# Mutations in a minibinder against an Ignavibacteriales nucleotidyltransferase

Target, a nucleotidyltransferase from Ignavibacteriales: MSTDTIKEKIEKNKPEIAEKFFVKEIGLFGSYVRNEQTPKSDLDVLVDFYKPIGWDVVDLQDYLQKLLGVKVDLVLKKGLIRNKKLWKLVKQEVLYV

Starting design, a 63-residue minibinder: GLYRFRKPENVEEQKERIRILRLLKEVDPKLFKELKAIYNKKGEVAVIYDEDNGKFYPYPQLQ

Folding the sequences together gives this model.
């Protein structure tokens, strides 16, 4: 599945993603953004929320995996920014949808 | 093993937390719901995962 198809599916469903899961920002990074993905690659998804959703993050991951048909590696921005080296790398390539 | 759920401090804890929570919800959705309620109330909860049997057990309830 191409990165453009993934973006299109997320964009089409963004109102539900935002409303149901309180998602403020959603973006792609990693191999799919660099066009280095294989059929076995996980899709790296960065999210931030209007408010913490706690354990409902499992439902968000399930929703995205079903929507996109690929394994999703969900990364929460608030945890990522605590690792300054990793955040710097992700920030430079992240493609917000 | 024993898994404690509290505010994650880094990406690796986030990933492990999501992995275990998803497994818990799949294996024992009733226990998942109960522990979610405790977590929401107290900010912390624990569970025992018996990997040999693939079963979750409640850790003694926090008072």
């Amino acid at each position: 599945m191409s990165t453009d198809t993934i973006k299109e599916k997320i964009e089409k469903n963004k109102p539900e993603i935002a409303e149901k899961f309180f998602v403020k920002e959603i973006g792609l990074f990693g191999s799919y953004v660099r066009n280095e993905q294989t059929p076995k690659s996980d899709l790296d998804v960065l999210v931030d929320f209007y408010k913490p959703i706690g354990w409902d993050v499992v439902d968000l991951q399930d929703y995205l995996q079903k929507l996109l048909g690929v394994k999703v590696d969900l990364v929460l921005k608030k945890g990522l920014i605590r690792n300054k080296k990793l955040w710097k790398l992700v920030k430079q390539e992240v493609l917000y949808v | 093993g024993l898994y404690r759920f509290r505010k994650p401090e880094n990406v690796e804890e986030q990933k492990e937390r999501i992995r275990i929570l998803r497994l818990l919800k799949e294996v024992d959705p009733k226990l998942f719901k109960e522990l979610k309620a405790i977590y929401n109330k107290k900010g912390e909860v624990a569970v025992i995962y018996d990997e040999d049997n693939g079963k979750f057990y409640p850790y003694p309830q926090l008072q």

The site on the target combines a helical stretch from W55 to Q65, a strand from D73 to L76, and a nearby helical segment containing L80. It presents the hydrophobic side chains of W55, V57, V58, L76 and L80 alongside the acidic D56, D59, D62 and D73. All structures and binding effects described here come from computation, not experiment.

In the starting design, the binder's F5, L21, F32, L35, K36, Y39 and V45 gather around target W55. The binder's first helix runs across the rest of the site, with V11, Q14, I18 and R22 against hydrophobic residues. Binder K15, K25 and K36 form salt bridges with target D73, D59 and D56, respectively. Each mutant is built on the running best, initially this design, and compared with it.

## 1. R22I/K25I

Computed for R22I/K25I: weaker binding to the target. Both positions lie on the binder's first helix, where R22 rests against target V58 and hydrogen bonds to target Q61, and K25 pairs with target D59. The mutant has no reliable bound model. Isoleucine can supply neither a side-chain hydrogen bond nor a charge, so the loss of polar partners is a likely cause, although the two mutations cannot be separated. The starting design is retained.

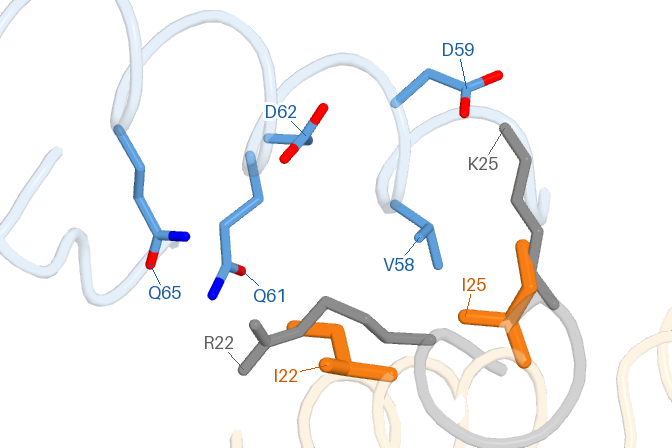
R22I/K25I near target V58, D59, Q61, D62 and Q65, with old side chains in gray, new ones in orange and target residues in blue. Here and below, any dashes link polar atoms that lie close in one sampled model; only those that persist from model to model count as bonds in the text.

## 2. V45F

In the model, V45F appears to compromise binding. Binder V45 sits on the second strand and touches target W55. With phenylalanine there, the binder cannot be placed on the target with confidence. A rigid aromatic ring may be too large for a space that the tryptophan and several binder side chains already share. V45 stays.

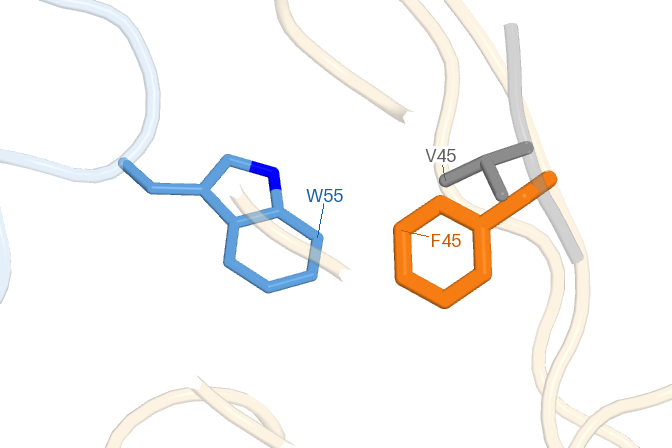
V45F beside target W55.

## 3. L21Y/L35F

L21Y/L35F is predicted to be unfavorable for binding. Binder L21, on the first helix, contacts target W55 and V58, while binder L35, on the second helix, meets W55. No dependable complex emerges for the mutant. Two added aromatic rings plausibly crowd the pocket around the tryptophan, but either mutation could be responsible. Both leucines are kept.

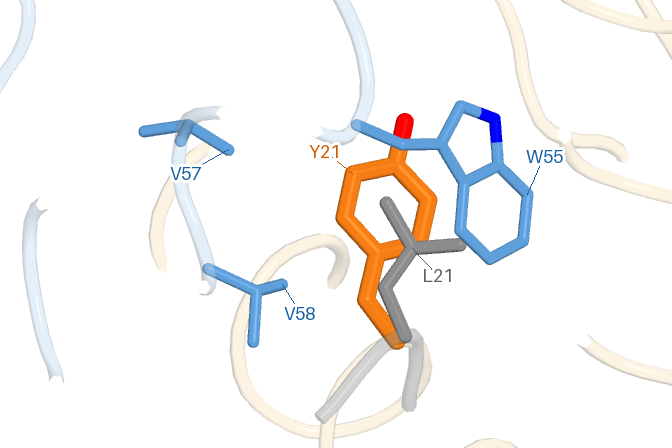
L21Y with target W55, V57 and V58.

## 4. V45L

Swapping in V45L is expected to leave the design an about equally good binder of the target. Leucine preserves the contact that valine makes with target W55. Elsewhere, binder V11 reaches target V75, and binder K25 and K36 add salt bridges to target D62 and D59, respectively, without a clear net benefit. Together with V45F, this suggests that the position has room for a somewhat larger aliphatic group but not for a phenyl ring. V45L is not carried forward.

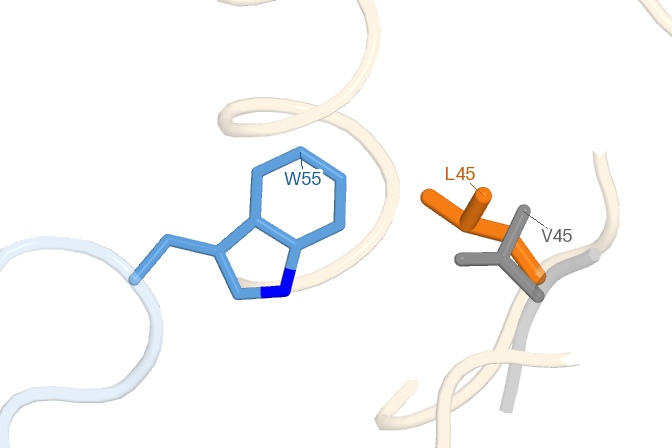
V45L beside target W55.

## 5. L21W

With L21W, the binder is predicted to grip the target worse. The original leucine fits against target W55 and V58, whereas the tryptophan mutant has no well-defined binding mode. This time position 21 changes alone, and the result supports the idea that a large ring fits poorly against these two target residues. The starting design remains the running best.

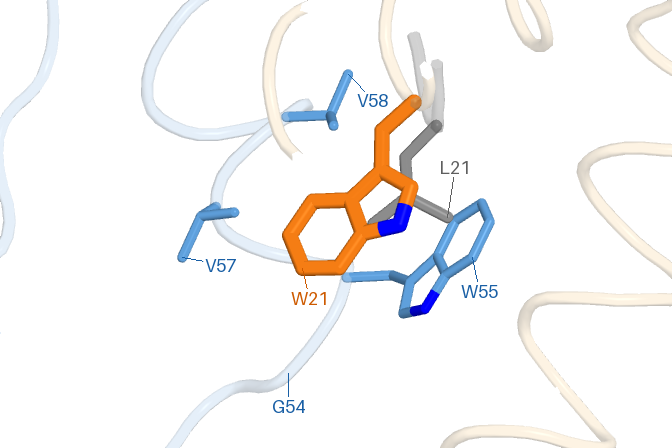
L21W among target G54, W55, V57 and V58.

## 6. L21Q

Computed for L21Q: weaker binding to the target. The leucine contacts with target W55 and V58 again give way to an uncertain placement. Glutamine is close to leucine in size, so bulk is an unlikely explanation. More probably, its amide is costly to bury against hydrophobic surface that offers few hydrogen-bonding partners. The variants at binder position 21 point to a need for both moderate size and nonpolar character, and L21 is retained.

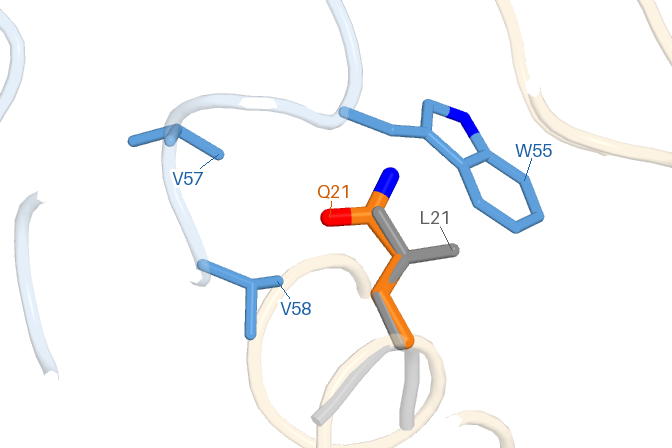
L21Q with target W55, V57 and V58.

## 7. F5L

According to the prediction, F5L appears to boost binding. Position 5 lies on the binder's first strand, and both phenylalanine and leucine contact target W55. The mutant also gains a hydrogen bond from binder R17 to the backbone of target G54. The smaller, more flexible leucine may let the tryptophan and the adjoining loop settle more closely against the binder. F5L becomes the running best.

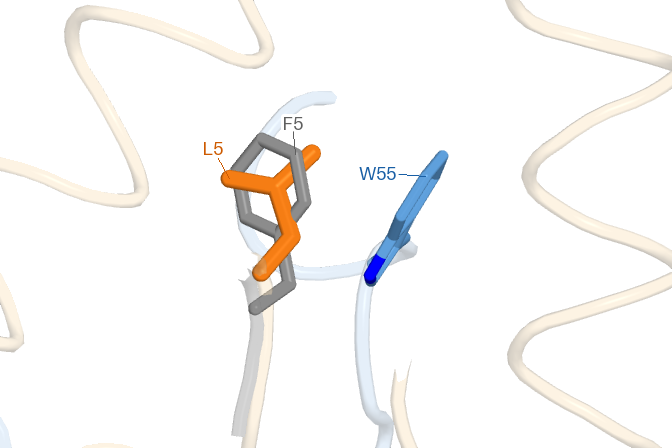
F5L beside target W55.

## 8. L5A

L5A is computed to be unfavorable for binding. Alanine still touches target W55, and binder E9 gains a backbone hydrogen bond to target R82, so the pattern of contacts does not itself explain the decline. A methyl group presumably covers too little of the tryptophan and leaves the pocket underfilled. Of the three residues examined at binder position 5, the intermediate-sized leucine fares best, and it stays.

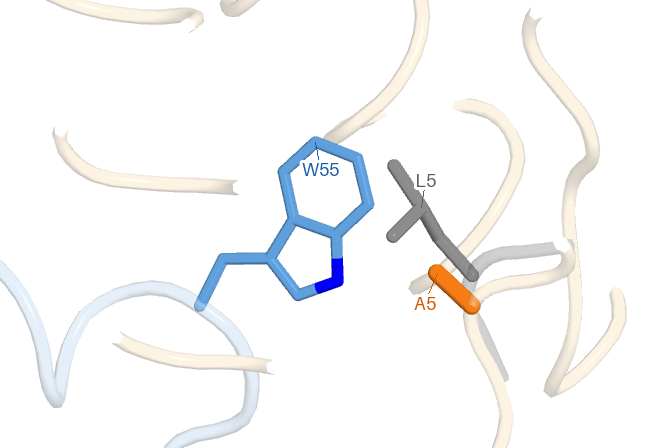
L5A beside target W55.

## 9. K15H/K25E

Swapping in K15H/K25E is predicted to leave the design a much weaker binder of the target. In the running best, these first-helix lysines form salt bridges with target D73 and D59, respectively. The mutant yields no trustworthy bound structure. Histidine is shorter than lysine and mostly uncharged at neutral pH, while glutamate brings a negative charge toward an acidic patch. Lost attraction and added repulsion could both contribute, in proportions this double mutant cannot reveal. Neither mutation is kept.

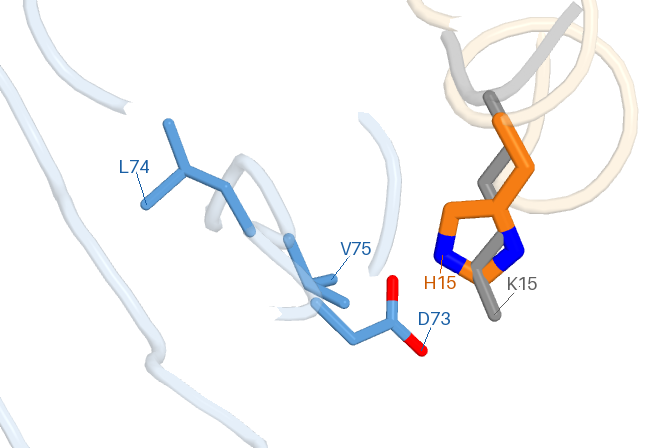
K15H near target D73, L74 and V75.

## 10. I18L

With I18L, the binder is modelled as gripping the target better. Isoleucine at this first-helix position contacts target V57. Leucine keeps that contact and extends to target V58 and Q61, and binder R22 now also lies against Q61. The two isomers have the same size, so the gain probably comes from shape: leucine branches farther from the backbone and may spread more effectively over the target helix. It is also generally better suited to a helical backbone. The running best is now F5L/I18L.

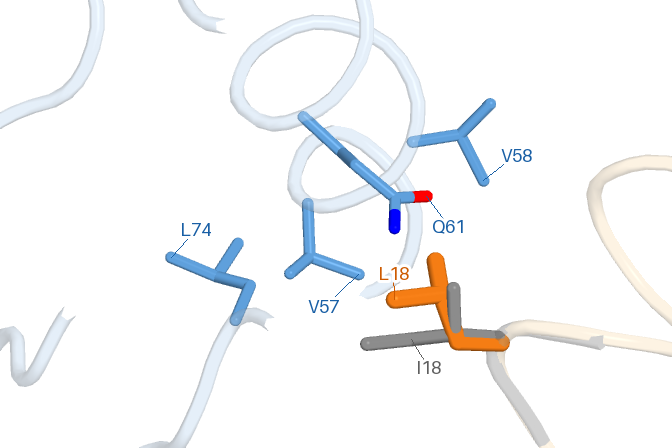
I18L with target V57, V58, Q61 and L74.

## 11. Q14F/K25R

Computed for Q14F/K25R: tighter binding to the target. Binder Q14 touches target L76 and hydrogen bonds to its backbone. Phenylalanine gives up that bond but sits against target V57, L74 and L76, a hydrophobic patch well matched to a nonpolar ring. Farther along the first helix, R25 keeps the lysine's salt bridge to target D59 and adds one to target D62, as its broad guanidinium group allows.

Binder L24 also comes into contact with target W55, while the hydrogen bond from binder R17 to target G54 is lost. Both mutations are chemically plausible sources of the gain, and neither can be credited alone. They are carried forward together, making F5L/Q14F/I18L/K25R the running best.

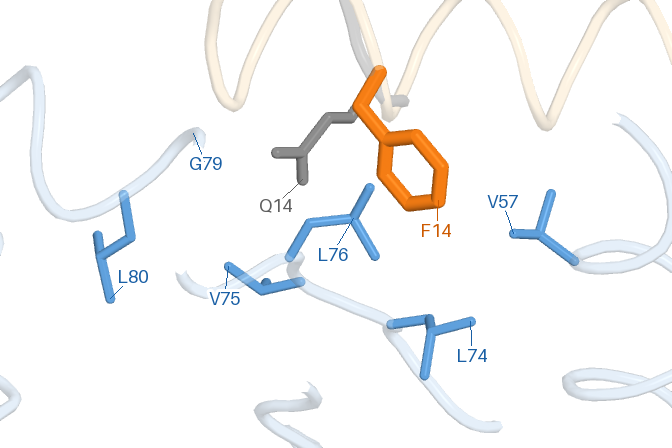
Q14F with target V57, L74, V75, L76, G79 and L80.

## 12. F32Y

In the calculation, F32Y appears to be roughly neutral. The ring at this second-helix position contacts target W55 with or without the hydroxyl group, which seems to be tolerated but finds no new partner on the target. Elsewhere, a salt bridge present in the running best, between binder E9 and target R82, disappears with little overall effect. F32 is retained.

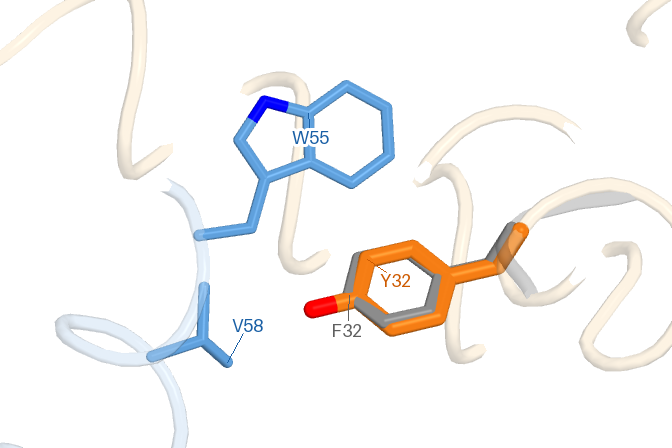
F32Y near target W55 and V58.

## 13. R22S

R22S is predicted to be unfavorable for binding. In the running best, binder R22 lies along target V58 and Q61, hydrogen bonds to Q61 and forms a salt bridge with target D62. Serine preserves only the hydrogen bond, and a new contact between binder L18 and target L74 does not make up the difference. Arginine therefore seems to contribute through its length and charge as well as its hydrogen bonding, which is also consistent with the R22I/K25I result. R22 stays.

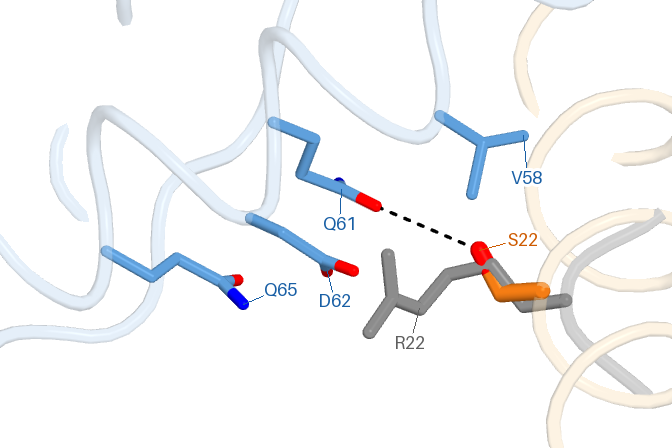
R22S with target V58, Q61, D62 and Q65.

## 14. D52K

Swapping in D52K is expected to leave the design about as good a binder as before. Position 52 is in a binder loop, and neither aspartate nor lysine makes a persistent contact with the target. Although the site is acidic, positive charge seems to offer little when placed this far from it. The mutation is not adopted.

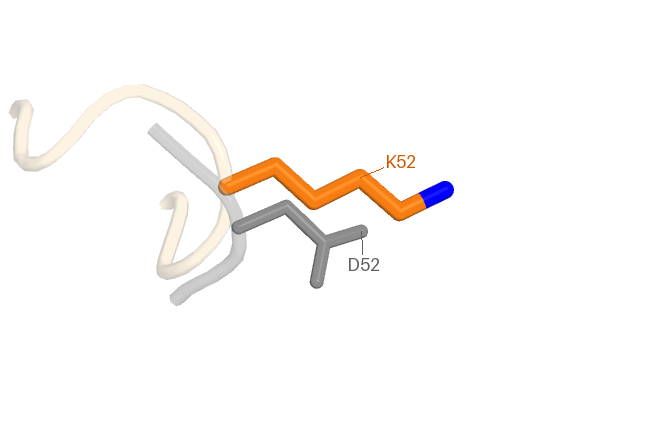
D52K, with no target residue close enough to be drawn.

## 15. K36I

With K36I, the binder is predicted to grip the target far worse. Binder K36, on the second helix, lays its side chain against target W55 and pairs its amino group with target D56. The isoleucine mutant has no credible bound arrangement. Isoleucine is hydrophobic, but it is shorter, branched near the backbone and uncharged, so it probably can neither follow the tryptophan surface in the same way nor satisfy the aspartate. K36 is kept.

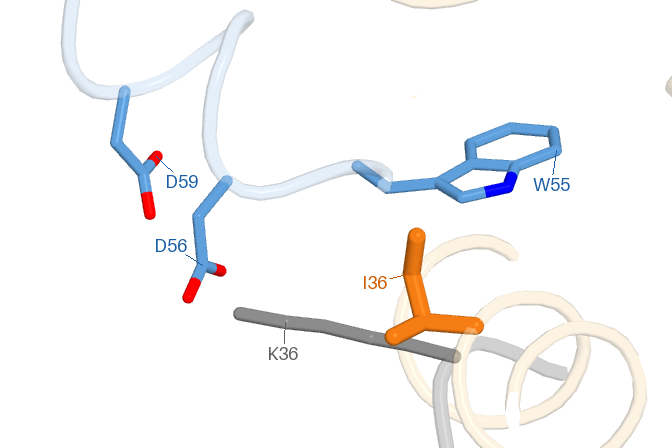
K36I near target W55, D56 and D59.

## 16. R25H

Computed for R25H: weaker binding to the target. Binder R25 bridges target D59 and D62, whereas histidine loses these salt bridges and rests against target V58 instead. Binder F32 also gains a contact with V58, but the added packing apparently cannot replace the charge pairing. This single mutation supports a preference for a long, positive side chain at position 25, in line with the earlier double mutants containing isoleucine, glutamate or arginine there. R25 is retained.

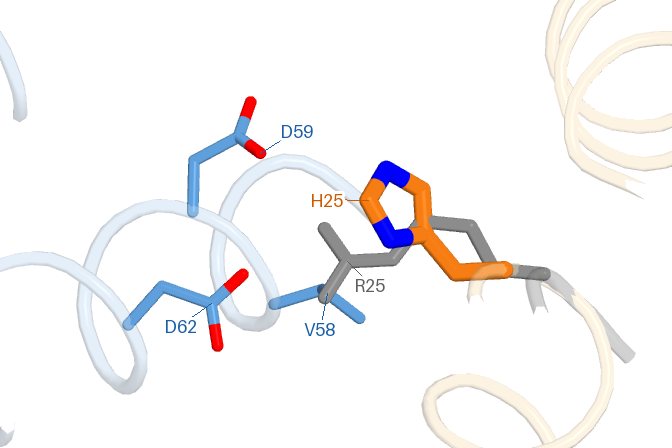
R25H with target V58, D59 and D62.

## Final design and requirements of the site

The best design overall is F5L/Q14F/I18L/K25R. It is predicted to bind far better than the starting design, and its interface is modelled with confidence.

Final sequence: GLYRLRKPENVEEFKERLRILRLLREVDPKLFKELKAIYNKKGEVAVIYDEDNGKFYPYPQLQ

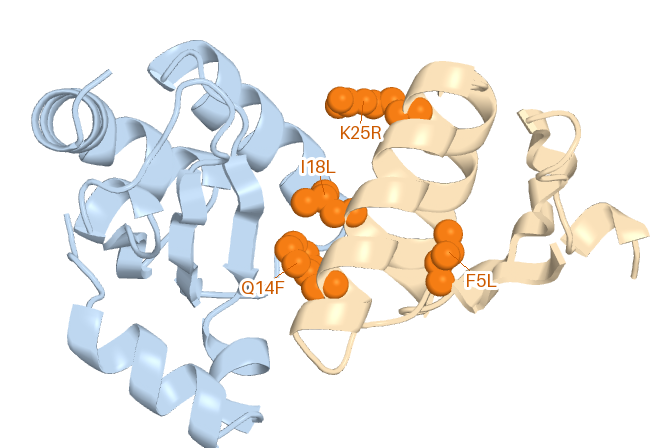
The whole final complex, with the target in pale blue, the binder in pale orange and side chains that differ from the start as orange spheres.

The predictions favor a closely fitted hydrophobic pocket around target W55, formed by binder L5, L21, L24, F32, L35, K36, Y39 and V45. Leucine is the preferred residue among those tried at positions 5 and 21. Position 45 accepts valine or leucine, and position 32 accepts phenylalanine or tyrosine. The changes to avoid are aromatic rings at 21 or 45, a polar amide at 21, and a side chain as small as alanine at 5.

Along the binder's first helix, the models favor nonpolar coverage of the neighboring surface. L18 spans target V57, V58 and Q61, and V11 meets target V75 and L80. F14 covers target V57, L74 and L76, although its benefit is seen only in combination with K25R.

Around this core, the predictions favor long, positive binder side chains that reach specific aspartates on the target: K36 for D56, R25 for D59 and D62, and R22 for D62 as well as the neighboring Q61. Binder K15 may also be worth preserving, though it is changed only as part of a pair. Shorter, neutral or acidic replacements at these positions are best avoided, and extra positive charge away from the interface, as at position 52, brings no predicted benefit.